# Fitting a nanobody around a phenylalanine on a DUF4347 protein

A phenylalanine projects from a helix of the target, a DUF4347 domain-containing protein from Blastopirellula, and all three CDR loops of a nanobody gather around it. The structures and outcomes here are all computed, and none has been measured.

Target sequence: MSYGQMILLTAADPWDLERLEAHLCADCEAEPEIGMLISSSPEGARFLELQWEDWAIAVVYESGDIVRQESAEIAQSFAEFREDQERIANCSQRIIVMASDDPEMEHFHDFALLIESLEKLPGAVLFDPENETFS

Starting binder sequence: QVQLVESGGGLVQAGGSLRLSCAASGSIFDDYDMGWYRQAPGKERELVAAISAPTGITYYADSVKGRFTISRDNAKNTVYLQMNSLKPEDTAVYYCAALDRYDRALYWGQGTQVTVSS

Predicted complex (target, then binder):
């Protein structure tokens, strides 16, 4: 049982992990106990990792045609009456936030603070893919 | 300090719905993450759902996902739990809690009984 969130970045200005790291450091809302650094998965995928002693968050940046196709599907299925439906549908970059298991809810506030910091990004739209809802 | 009062519990048939409310006293309600917990007879109190103060991010126990919805109305200092598709396993005393910045329950309500009959 773990937390997750998608952030659609609907503004045109491109992002990357280094830029995200700089934003999170400057904003200082999320304060991991051990630190924050860009890491690689065993498969070679890069991500930004925020570490606590026994808990971690992975922040993944994705962009391109697959992201645009999935954003169009999200907009068609779940944003029908939103004023920003077209902007969502054309989104070609996003952030995926994935946390390790937290069954005792010891880190819920830490997760929420990270999402609050990412929500400040230009054109950020929060979407919960598990419950298929916008915030 | 913060005082919490739950209401809306009762007896309902399986498949039915109930809406619980938790009224909070205090001008700092907006600063607390809020949670709903439940305790069935002979069992430990368990988390059902939580909602964050800053952005309204929600969290649900697996047993209630898709059936229960937590929400908050900061203008009314109130947290809600909409419970749909109720099952006999949902029978418990439901407690509202205000959580500190480390997600520890600081304040508890008195509880409201929910009984789901088959």
């Amino acid at each position: 049982m773990s937390y997750g969130q998608m952030i659609l970045l609907t503004a045109a200005d491109p992002w990357d992990l280094e830029r995200l790291e700089a934003h999170l450091c400057a904003d200082c809302e999320a304060e991991p106990e051990i630190g924050m650094l860009i890491s690689s998965s065993p498969e070679g995928a890069r991500f930004l990792e925020l570490q606590w002693e026994d808990w971690a968050i992975a922040v993944v940046y994705e962009s391109g045609d697959i992201v645009r196709q999935e954003s169009a599907e999200i907009a068609q299925s779940f944003a029908e009456f939103r004023e920003d439906q077209e902007r969502i549908a054309n989104c070609s970059q996003r952030i995926i936030v994935m946390a390790s298991d937290d069954p005792e809810m010891e880190h819920f506030h830490d997760f929420a603070l990270l999402i609050e910091s990412l929500e400040k990004l230009p054109g950020a739209v929060l979407f919960d893919p598990e419950n298929e809802t916008f915030s | 300090q913060v005082q919490l009062v739950e209401s809306g519990g009762g007896l309902v048939q399986a498949g039915g719905s109930l809406r619980l409310s938790c009224a909070a006293s205090g001008s700092i309600f907006d600063d607390y993450d809020m949670g709903w917990y439940r305790q069935a007879p002979g069992k430990e109190r368990e988390l059902v759902a939580a909602i964050s103060a800053p952005t309204g991010i929600t969290y649900y126990a697996d047993s209630v996902k898709g059936r229960f919805t937590i929400s908050r109305d900061n203008a009314k200092n109130t947290v809600y739990l909409q419970m749909n598709s109720l099952k006999p396993e949902d029978t418990a005393v439901y407690y509202c809690a205000a959580l500190d910045r480390y997600d520890r329950a600081l304040y508890w309500g008195q509880g409201t009984q929910v009984t789901v009959s088959s």

That phenylalanine is target F108, with M105, F111 and I115 adding nonpolar surface and H109 and E116 offering polar partners. Each step mutates the baseline, the best binder so far. Mutations always refer to the binder.

## The loops around target F108 and H109

Step 1 combines D33M in CDR1, T55N in CDR2 and R101L in CDR3. D33 rests on target F108 and H109 and hydrogen-bonds to the histidine, T55 meets target E116, and R101 grazes H109. Predicted binding trails that of the baseline. The variant has no reliable placement, so its contacts are unknown. Losing the aspartate's hydrogen bond is one possible cause.

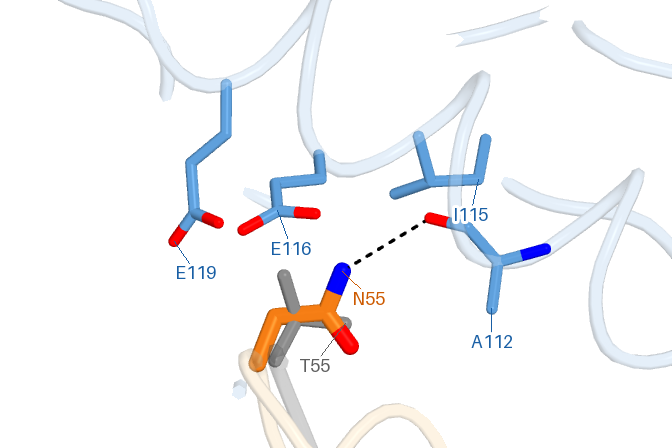
T55N near target A112, I115, E116 and E119, with the old side chain gray, the new one orange and target residues blue. Each close-up shows one of several predicted models, with close polar atoms joined by dashes; a bond that most other predictions lack is treated as absent in the text.

Step 2 makes I51L and S52M in CDR2 and D103Y in CDR3. I51 brushes target F108 and S52 sits against it, while D103 contacts target F108 and H109 and hydrogen-bonds to their backbone. In the model, the binder appears to hold the target less tightly. No clear docking emerges, perhaps because methionine and tyrosine crowd the space around F108.

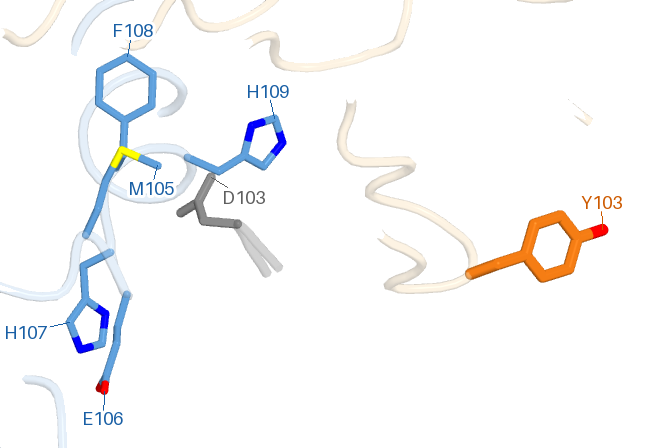
D103Y, overlaid on the earlier design's pose, with target M105 through H109.

Step 3 tries D33T, T55H and D103H, replacing both aspartates that hydrogen-bond to target H109 and the threonine beside target E116. With these mutations, predicted binding is poorer. The complex is too uncertain to read, though threonine may be a weak substitute for D33 as the histidine's partner.

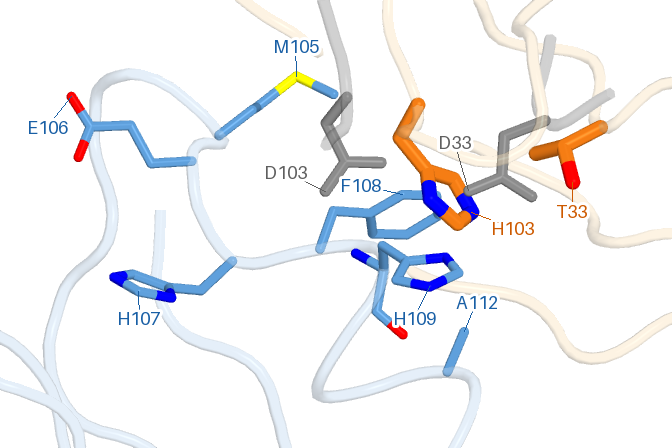
D103H and D33T with target M105 through H109 and A112.

Step 4 joins I57D in CDR2 to L99F and D103W in CDR3. I57 lies against target F111 and I115, L99 just reaches target M105, and D103 holds the backbone at target F108 and H109. Computed binding is weaker, and the starting design remains the baseline. The variant finds no dependable orientation. Burying a carboxylate against nonpolar residues is a plausible cost, as is the bulk of the new rings.

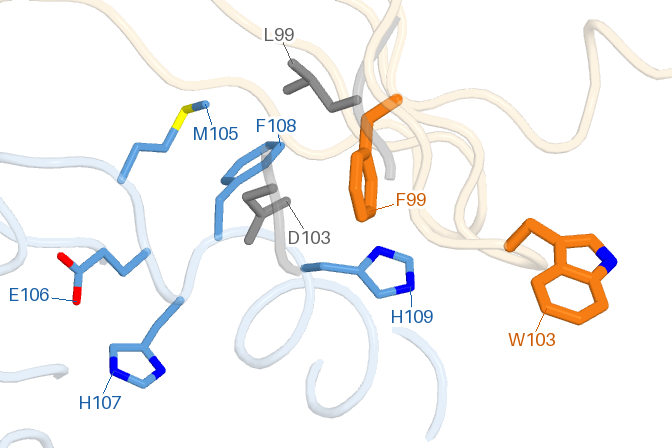
D103W and L99F, overlaid on the earlier design's pose, with target M105 through H109.

## CDR2 along the target helix

Step 5 pairs P54S in CDR2 with Y102K in CDR3. P54 leans on target H109 and E116, and Y102 skims target E106. Against the baseline, the variant ranks higher for predicted binding, and both mutations carry forward.

S54 only grazes target E116 and E119, and K102 has no lasting partner. Nearby, binder T55 gains target I115 and binder I57 gains target F108 and A112, although binder D33 lets go of target H109. Removing the rigid proline may let CDR2 settle along the helix, but its effect is not separated from that of Y102K.

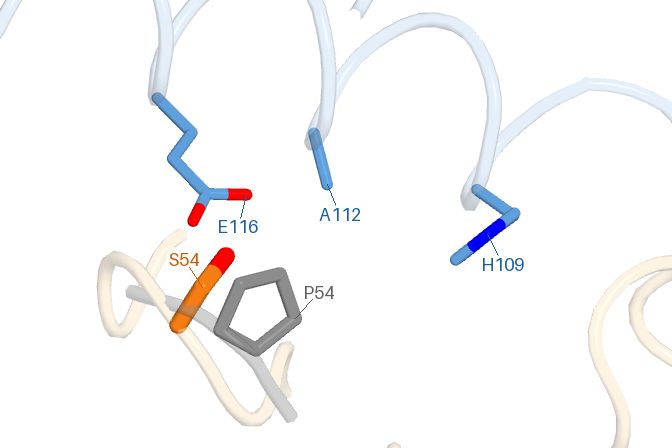
P54S with target H109, A112 and E116.

Step 6 makes S52N and Y59K, both in CDR2. S52 touches target F108, while Y59 covers target Y3, M105 and F108 and hydrogen-bonds to the backbone of target D102 and P103. Predicted binding falls far behind that of the baseline. The binder cannot be placed with confidence. A charged lysine probably suits this largely nonpolar patch poorly, and asparagine may be too large beside F108.

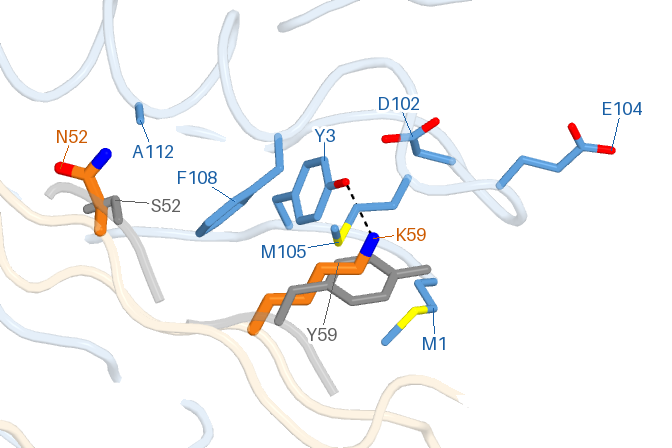
Y59K and S52N with target M1, Y3, D102, M105 and F108.

Step 7 introduces A50Y and S54A in CDR2. A50 tucks against target M105 and F108, and S54 lightly touches target E116 and E119. If these mutations are made, binding is expected to be much poorer. There is no trustworthy arrangement to inspect. The likelier cause is a tyrosine ring forced into space that fits a methyl group, though the lost serine hydroxyl could also matter.

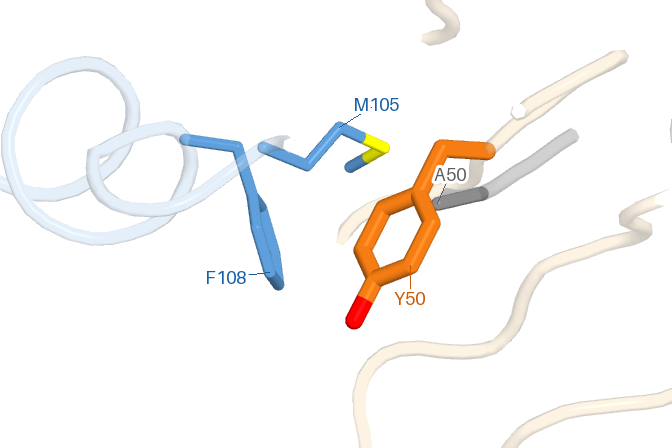
A50Y with target M105 and F108.

Step 8 makes I51V and T55V. I51 is at the edge of target F108, while T55 contacts target I115, E116 and L126 and makes a backbone hydrogen bond to target S135. Modelled binding is stronger, and both valines join the baseline.

V51 still only brushes F108. V55 keeps the threonine's contacts and adds target A112, which binder I57 gives up. Binder S54 now hydrogen-bonds to target E116, and binder D33 regains its bond to target H109. Swapping a hydroxyl for a methyl at 55 plausibly suits the aliphatic surroundings, though V51 may help indirectly.

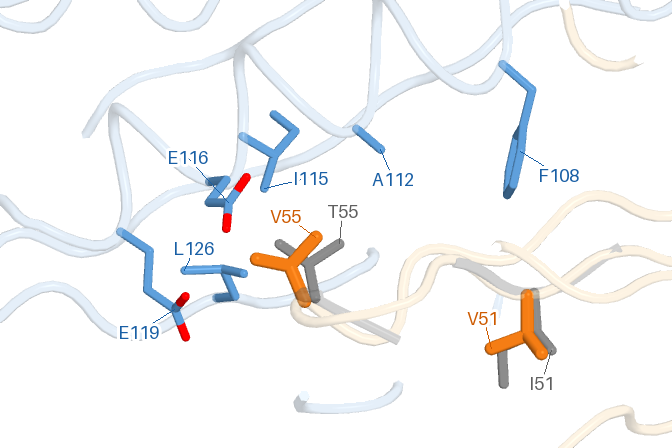
T55V and I51V with target F108, A112, I115, E116 and L126.

Step 9 combines V55T with I57M. V55 spans target A112, I115, E116 and L126, and I57 nestles among target F108, F111 and I115. Compared with the baseline, the variant ranks far lower for predicted binding. Its position on the target is unresolved. Earlier baselines dock with T55, so suspicion falls on the long, flexible methionine, which may fit less well than branched isoleucine.

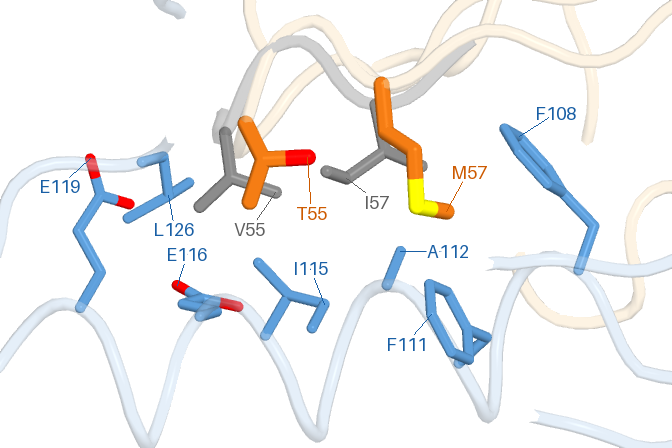
V55T and I57M with target F108, F111, A112, I115, E116 and L126.

## The end of CDR2 and the target's termini

Step 10 tries V51M and Y59R. V51 has a glancing contact with target F108, while Y59 lies across target M1, Y3, M105 and F108 and bonds to the backbone of target D102. For predicted binding, the pair is strongly detrimental. M51 remains peripheral. R59 keeps M1, Y3 and F108, but loses M105 and moves its hydrogen bond to the backbone of target G4. Together with the lysine variant, this suggests that the patch disfavors positive charge.

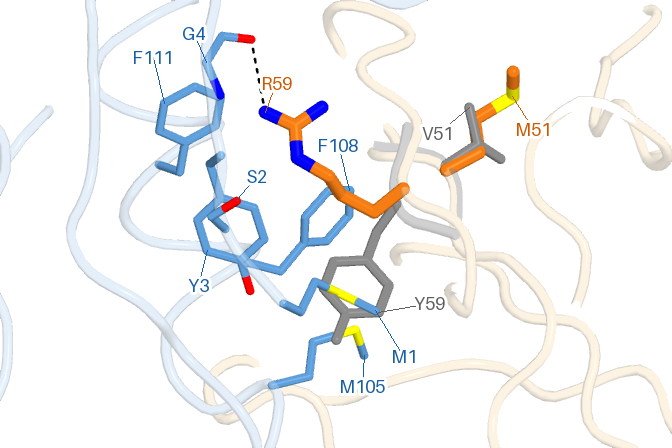
Y59R and V51M with target M1, Y3, G4, M105 and F108.

Step 11 makes G56Q and T58I in CDR2. G56 has no persistent contact, and T58 skims target F108 and N131. Computed binding trails that of the baseline. Q56 reaches target S135, and I58 grazes only F108. Binder V55 loses its backbone bond to S135, while binder I57 regains target A112. These contacts do not clearly explain the decline; the turn may need glycine's backbone freedom.

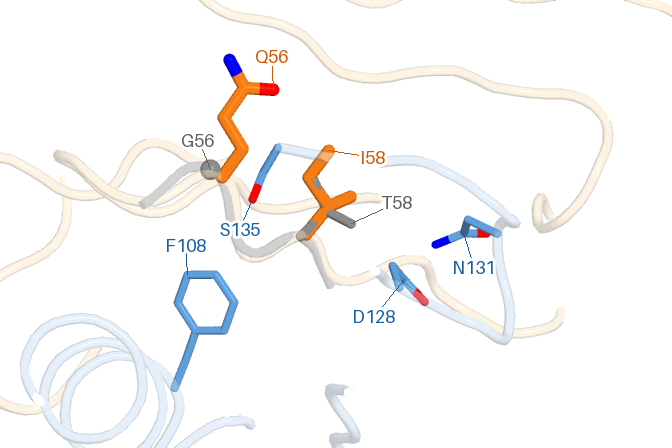
T58I and G56Q with target F108, D128, N131 and S135.

Step 12 combines Y59I with R104K and L106D in CDR3. Y59 covers target M1, Y3, M105 and F108, whereas neither CDR3 residue steadily touches the target. The binder is predicted to hold the target more tightly, and all three mutations carry forward.

I59 covers the same residues without the hydrogen bond to target D102, and binder K104 and D106 stay off the interface. Framework L47 gains target M1, while binder V55 loses its bond to target S135. A compact hydrophobe may serve this patch better than tyrosine, though indirect effects from CDR3 remain possible.

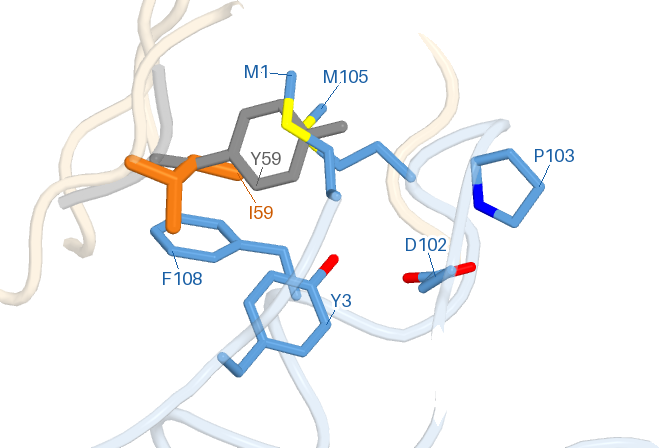
Y59I with target M1, Y3, D102, P103, M105 and F108.

## CDR3 and CDR2 at either end of the helix

Step 13 makes I59Y and D103G. I59 occupies the patch around target M105, while D103 contacts target M105, E106 and F108 and hydrogen-bonds to the backbone of target H107, F108 and H109. With this pair, binding is expected to be poorer. Y59 now misses M105, and G103 only brushes M105 and E106. Either loss could outweigh a new salt bridge between binder K102 and target E33.

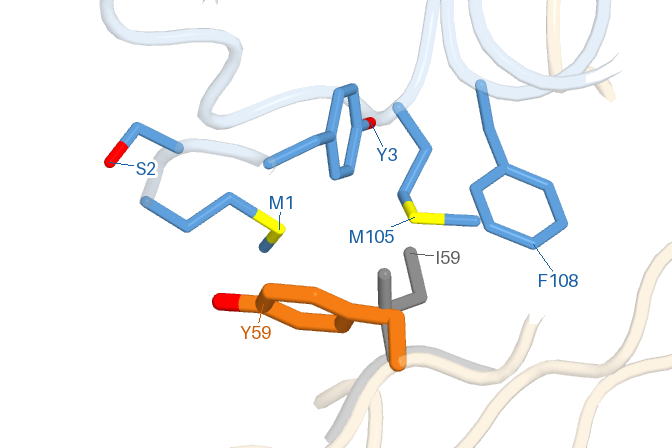
I59Y with target M1, S2, Y3, M105 and F108.

Step 14 pairs V55L with R101D. In this baseline, V55 rests on target E116 and R101 on target H109. Predicted binding is about the same, so the baseline stays. L55 extends to target I115 and E119, D101 still meets H109, and framework K65 gains a hydrogen bond to target S2, but binder S54 loses its bond to E116. The gains and losses may cancel.

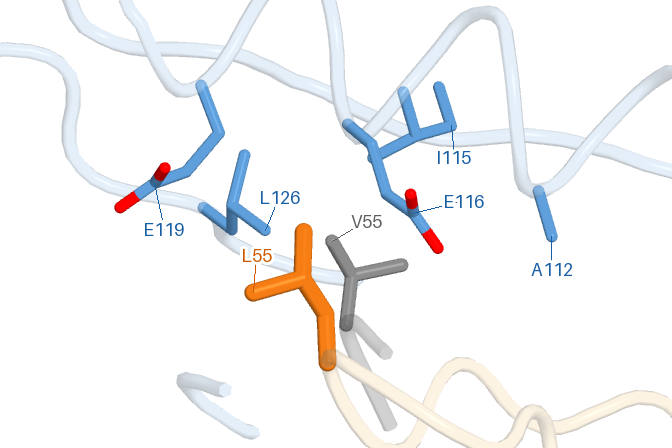
V55L with target A112, I115, E116, E119 and L126.

Step 15 combines I28T in CDR1 with D103G. I28 has no stable partner, and D103 holds the backbone of target H107 through H109. The variant ranks about level with the baseline for predicted binding and is not kept.

T28 makes no steady contact, and G103 merely grazes target E104 and M105. Binder V55 gains target A112 and binder Y60 gains target N131, while binder L47 loses target M1. Unless I28T compensates, the aspartate's hydrogen bonds seem dispensable. That points to I59Y as the cost in step 13, and to added bulk or the accompanying mutations in steps 2 to 4.

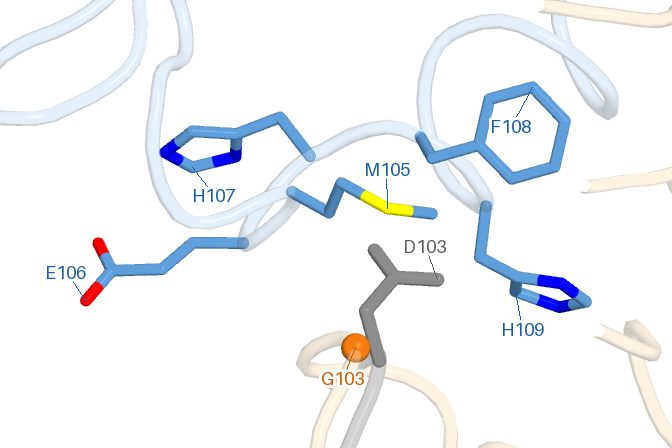
D103G with target M105 through H109.

## The whole interface

The best design comes from step 12 and carries I51V, P54S, T55V, Y59I, Y102K, R104K and L106D. Its predicted binding is far better than that of the start, and its interface is modelled with moderate confidence.

Final binder sequence: QVQLVESGGGLVQAGGSLRLSCAASGSIFDDYDMGWYRQAPGKERELVAAVSASVGITIYADSVKGRFTISRDNAKNTVYLQMNSLKPEDTAVYYCAALDRKDKADYWGQGTQVTVSS

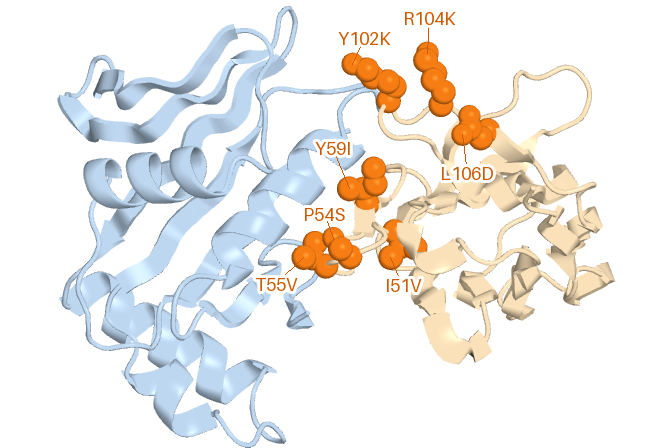
The final complex, with the target pale blue, the binder pale orange and side chains that differ from the start as orange spheres.

The predictions favor a close, nonpolar CDR2 surface around target F108. Small binder residues A50 and S52 sit against the ring, I57 bridges it to target F111 and I115, and I59 covers target M1, Y3 and M105 with help from framework L47. Valine suits binder position 55, where leucine also seems tolerated.

At the rim, the favored design pairs binder D33 with target H109, binder S54 with target E116, and binder K65 with target E130. CDR3 looks more permissive, with comparable predictions for variants carrying aspartate at 101 or glycine at 103.

Because every step changes several residues, single-position preferences remain inferences. The predictions argue most strongly against variants with positive charge at binder position 59, larger side chains at 50 or 52, or methionine at 57. They also disfavor those that put aspartate at 57, place an aromatic ring at 103, or replace D33 or G56.